Interviewer: A phenylalanine on one of the target's strands sits amid the binder's hydrophobic side chains. The target is a septum formation-related domain-containing protein from Phycicoccus sp. Soil802.

Its sequence: MCIRVPEDQGFINVTVVDCRAEHQAEVMGRAALSGPKKWPGDEAMDTMALQKCREAFEPYIGLSFDESALDMDYFTADREGWQVGDRTVVCLVFDPNDDGASNRALRGVRE

The starting minibinder, our first template: PPPREITLAELVIELFREDGDLIEYLLQIISAAADDEDAPDPEEVKRAFRAFANGNPEPLYEFLLEILKGSGYRFSRRFRERMEERRRRRQ

Designer: That residue is target Phe75, met by binder Leu8, Leu11, Val12, Tyr73 and the binder's own Phe75. Every structure and outcome here is predicted, and none is measured.

Interviewer: Binder Arg87, in the C-terminal helix, touches target Glu7 and hydrogen-bonds to its backbone. Would R87S strengthen the grip?

Designer: No, predicted binding stays roughly where it was. Serine keeps both interactions, so the long, charged side chain seems dispensable.

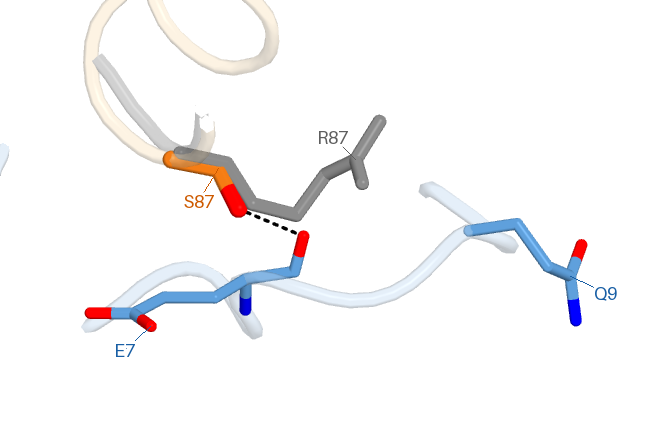
R87S near target Glu7 and Gln9, with the old side chain gray, the new one orange and target residues blue. Here and below, any dashes link polar atoms that lie close in one sampled model; the discussion ignores those that don't recur across predictions.

Interviewer: Binder Arg74, on a strand, pairs backbones with target Thr76, salt-bridges Asp42 and touches Trp39 and Asp78. What happens with R74K?

Designer: Predicted binding stays level. Lysine loses Trp39 but keeps the rest, suggesting that the charge and backbone pairing suffice.

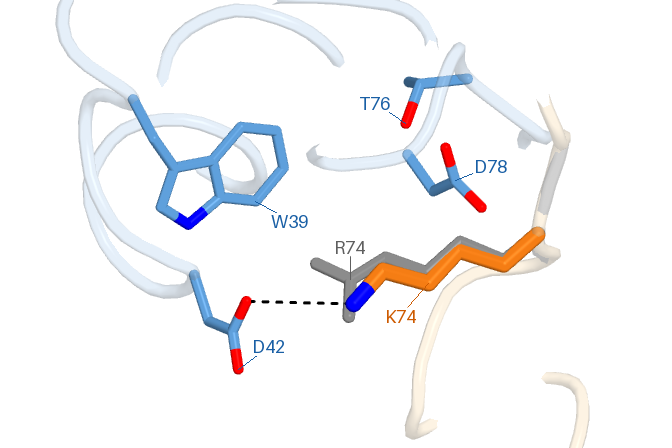
R74K with target Trp39, Asp42, Thr76 and Asp78.

Interviewer: Asp19, in the binder's first helix, rests against target Arg30 in a salt bridge. Does D19E retain less affinity than the template?

Designer: No, predicted affinity is about the same. Glutamate keeps the bridge, so either acid apparently serves.

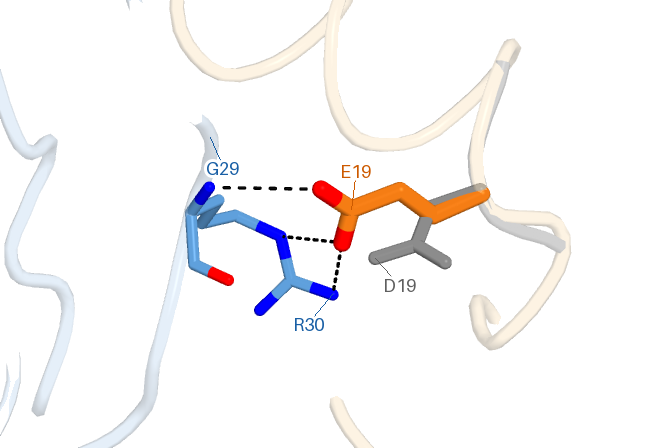
D19E beside target Gly29 and Arg30.

Interviewer: Ala32, in the binder's second helix, grazes target Lys37, Val84 and Gly85. Is binding preserved, improved or reduced following A32W?

Designer: Preserved, in the prediction. Tryptophan lies against target Pro36, Lys37, Gly85 and Arg87, but covering these largely polar surroundings may earn little.

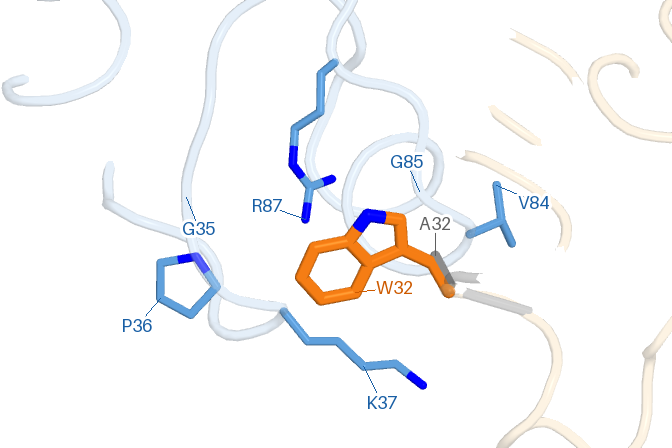
A32W with target Pro36, Lys37, Gly85 and Arg87.

Interviewer: Binder Arg77, in the C-terminal helix, salt-bridges target Asp42. Rate R77S: helps, hurts or neutral?

Designer: Neutral, as modelled. Serine makes no lasting contact, but binder Arg74 also pairs with Asp42, perhaps making this bridge redundant.

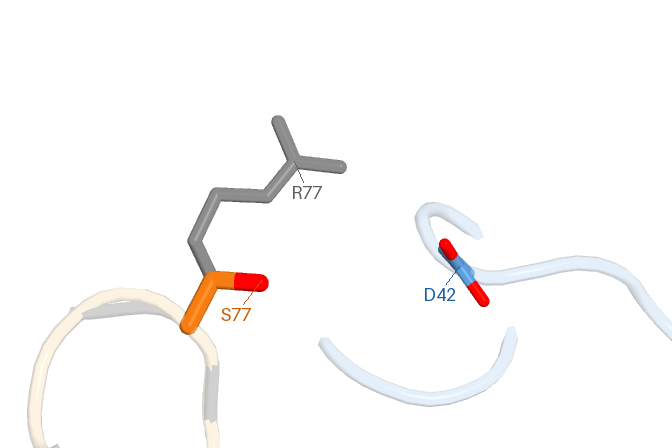
R77S near target Asp42.

Interviewer: Next door, binder Arg78 bridges target Asp46 and Asp73. Would R78K tighten binding?

Designer: No, the computed grip hardly changes. Lysine instead bridges target Asp71 and hydrogen-bonds to Met72's backbone, while binder Leu8 and Arg86 lose hydrogen bonds. This acidic patch seems to offer alternative partners.

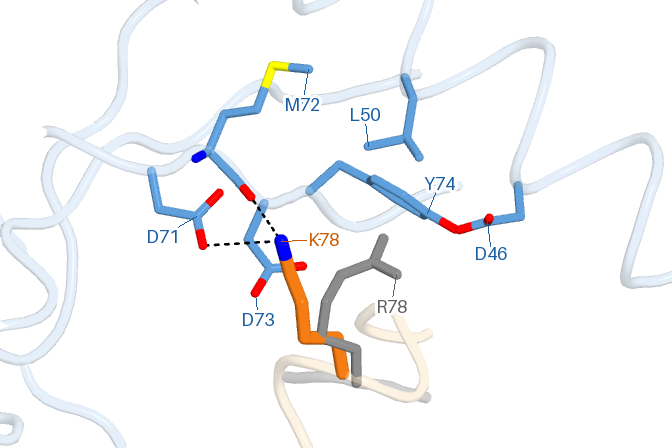
R78K with target Asp46, Asp71, Met72 and Asp73.

Interviewer: Leu15, in the binder's first helix, lies against target Val27, Arg30 and Val90. What does L15A do?

Designer: Binding probably stays level, by the prediction. Alanine only brushes target Met1 and Arg30, and binder Asp19 loses its bridge. New contacts may compensate: binder Leu11 reaches target Ile3, and binder Glu14 and Glu18 reach Met1.

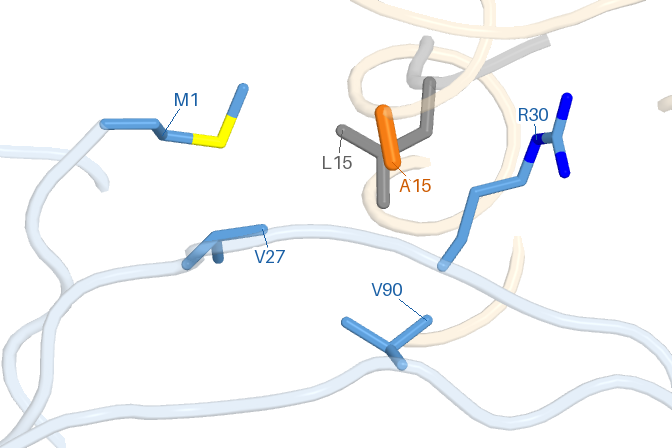
L15A with target Met1, Val27, Arg30 and Val90.

Interviewer: Gln28, in the binder's second helix, skims target Gly85 and Arg87. Does Q28T lose affinity?

Designer: No, it is expected to retain about the same. Threonine skims target Val84 and Gly85, so one marginal contact seems to replace another.

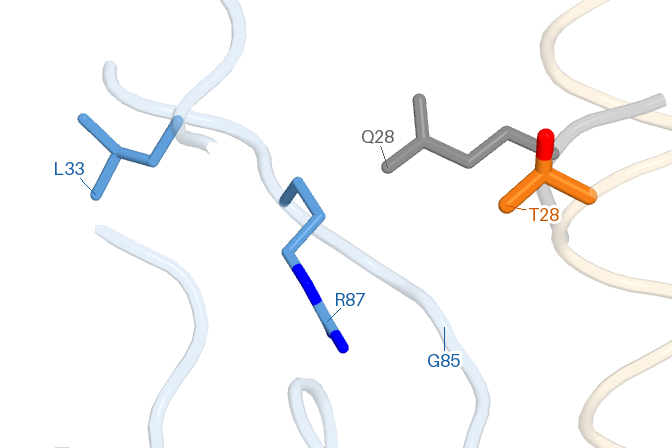
Q28T near target Gly85 and Arg87.

Interviewer: Arg90, near the binder's C-terminus, hardly reaches target Glu7 and Glu22. Is binding preserved, improved or reduced with R90K?

Designer: Improved, in the prediction, and this mutant becomes the template. Lysine salt-bridges Glu7, plausibly because its shorter side chain places the charge better. Distant shifts may also count: binder Ala32 gains contact with target Gly85 and a hydrogen bond to Arg87, binder Leu15 trades target Arg30 for Met1, and binder Tyr25 loses its bond to target Thr88.

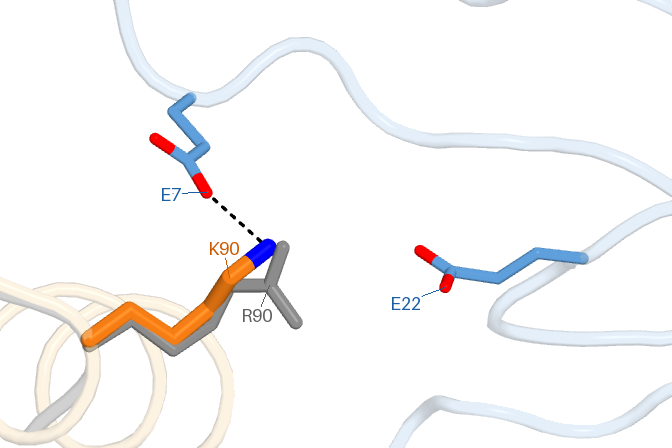
R90K with target Glu7 and Glu22.

Interviewer: That Tyr25, in the binder's second helix, still touches and hydrogen-bonds to target Asp86. How does Y25T rate?

Designer: It hurts predicted binding. Threonine hydrogen-bonds to target Arg30 instead, while binder Asp21 loses its bridge to Arg30 and binder Gln28 leaves target Arg87. A short, branched side chain may unsettle this helix's seating.

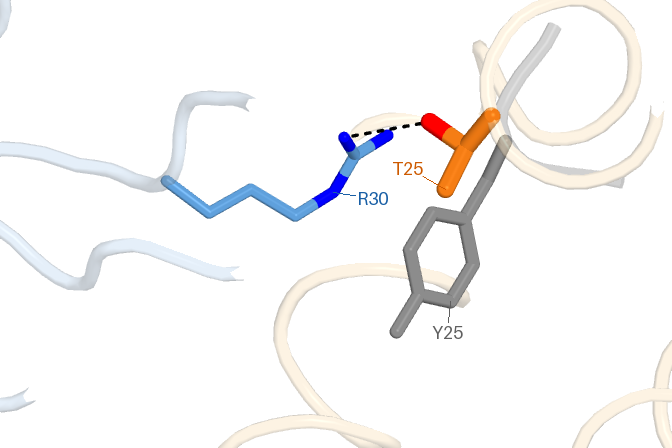
Y25T near target Arg30, with the old binder laid onto the new pose.

Interviewer: Binder Phe79, in the C-terminal helix, nestles against target Val5, Asp73 and Leu92. Would F79I strengthen the grip?

Designer: No, it greatly weakens the predicted grip. Isoleucine keeps only Asp73, and binder Phe75 shifts from target Ile3 and Phe11 to Val5. The ring probably fills a hydrophobic space that isoleucine cannot span.

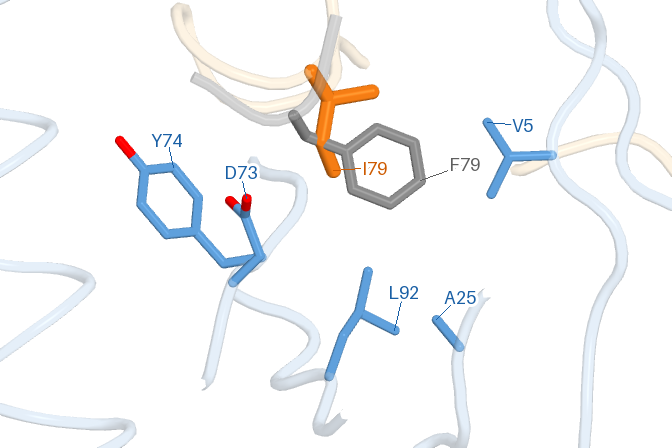
F79I with target Val5, Asp73 and Leu92.

Interviewer: Back to binder Tyr25 and its bond to target Asp86. What happens with Y25M?

Designer: Predicted binding improves, and the template now carries Met25 and Lys90. Methionine merely brushes target Thr88, so the contacts don't explain the gain. Both substitutions here give up Asp86, which suggests that something else, perhaps length or methionine's comfort in a helix, separates them.

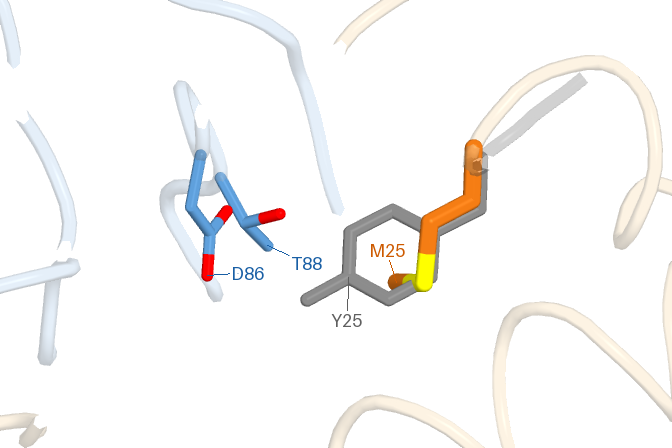
Y25M near target Asp86 and Thr88.

Interviewer: Gln91, the binder's terminal residue, has no lasting target contact. Does Q91R retain less affinity?

Designer: No, computed affinity is similar. Arginine finds no partner either, which probably explains it, although binder Glu84 reaches target Phe11 and binder Arg87 bonds to the backbone of target Pro6 and Gln9.

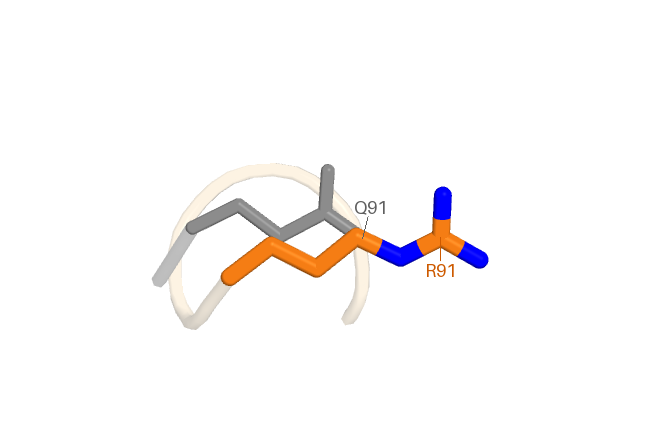
Q91R, with no target residue close enough to draw.

Interviewer: Binder Arg78 still bridges target Asp46 and Asp73. Is binding preserved, improved or reduced following R78H?

Designer: Preserved, as modelled. Histidine hydrogen-bonds to Asp73 and touches target Phe94, while binder Phe79 and Arg82 gain contacts. Taken with the lysine mutant, this suggests that the original bridges are replaceable.

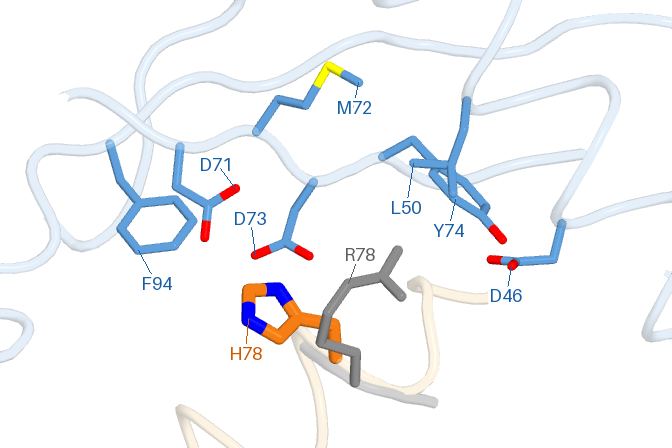
R78H with target Asp46, Asp73 and Phe94.

Interviewer: In this template, binder Gln28 rests against target Arg87. How does Q28T rate here?

Designer: It hurts predicted binding badly. Threonine only grazes target Gly85, binder Ala32 loses its hydrogen bond to target Arg87, and binder Ala34 loses its backbone pairing with target Gln83. The same substitution was neutral when Gln28 hardly touched the target, so glutamine likely now supports contacts that the starting design lacked.

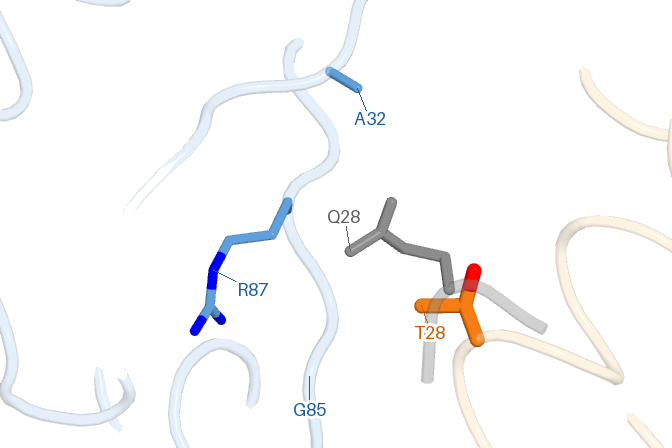
Q28T with target Ala32, Gly85 and Arg87.

Interviewer: The binder's own Arg87 now simply leans on target Glu7. Would R87K strengthen binding?

Designer: No, predicted binding stays about where it was. Lysine leans there too, and with serine also tolerated, this position seems undemanding.

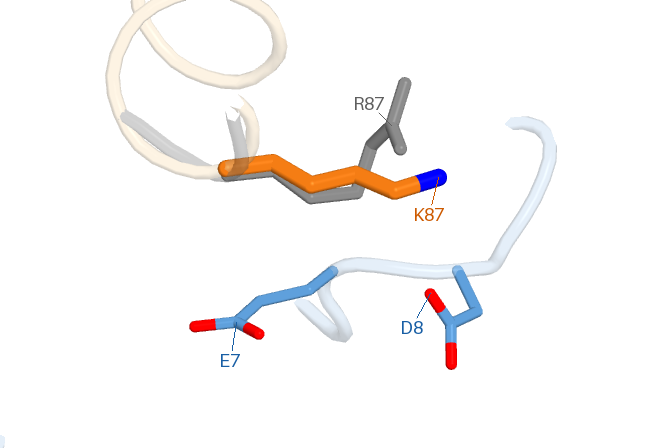
R87K beside target Glu7 and Asp8.

Interviewer: Ala33, in the loop after the binder's second helix, lightly touches target Lys37, Gln83, Val84 and Gly85. What happens with A33L?

Designer: Predicted binding deteriorates. Leucine settles against Val84 and Gly85, and binder Gln28, Ile29 and Asp36 gain contacts. But binder Ala32 and Ala34 lose their hydrogen bonds to target Arg87 and Gln83, as with Q28T on this template. The bulk probably pushes the loop out of position.

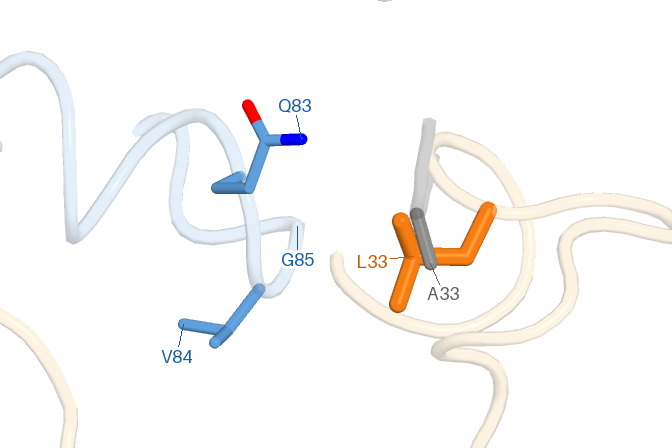
A33L with target Gln83, Val84 and Gly85.

Interviewer: Which design comes out best overall?

Designer: The one carrying R90K and Y25M, predicted to bind far better than the start, with a confidently modelled interface.

Its sequence: PPPREITLAELVIELFREDGDLIEMLLQIISAAADDEDAPDPEEVKRAFRAFANGNPEPLYEFLLEILKGSGYRFSRRFRERMEERRRRKQ

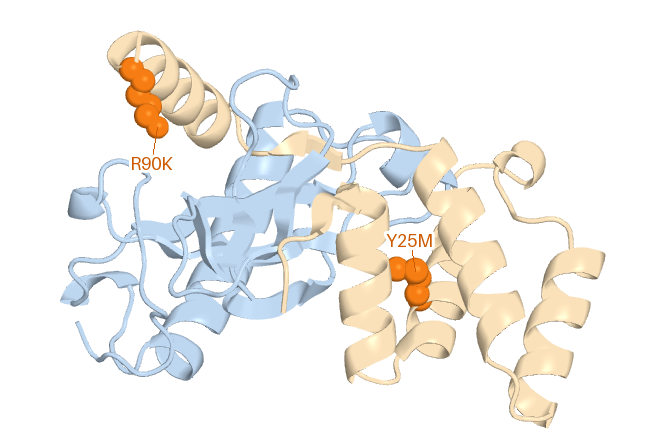
The final complex, with the target pale blue, the binder pale orange and the changed side chains at binder positions 25 and 90 as orange spheres.

Interviewer: So what does this target want from a binder?

Designer: The predictions favor a hydrophobic center held by backbone pairing. Binder Arg4 and Ile6 pair with target Val16 and Val14, and binder residues 72, 74 and 76 with target Asp78, Thr76 and Tyr74. Binder Leu8, Leu11, Val12, Tyr73 and Phe75 surround target Phe75, though no mutant tests those side chains. Beside them, binder position 79 favors phenylalanine over isoleucine.

At the binder's edges, the predictions favor lysine at 90 facing target Glu7, methionine at 25, glutamine at 28 and a small residue at 33, with the hydrogen bonds to target Gln83 and Arg87 intact. Binder positions 15, 19, 32, 74, 77, 78, 87 and 91 tolerate the single substitutions tried, though tolerance can change with the template. Avoid threonine at 25, threonine at 28 once that region engages the target, and bulk at 33 that gains side-chain contact at the expense of backbone hydrogen bonds.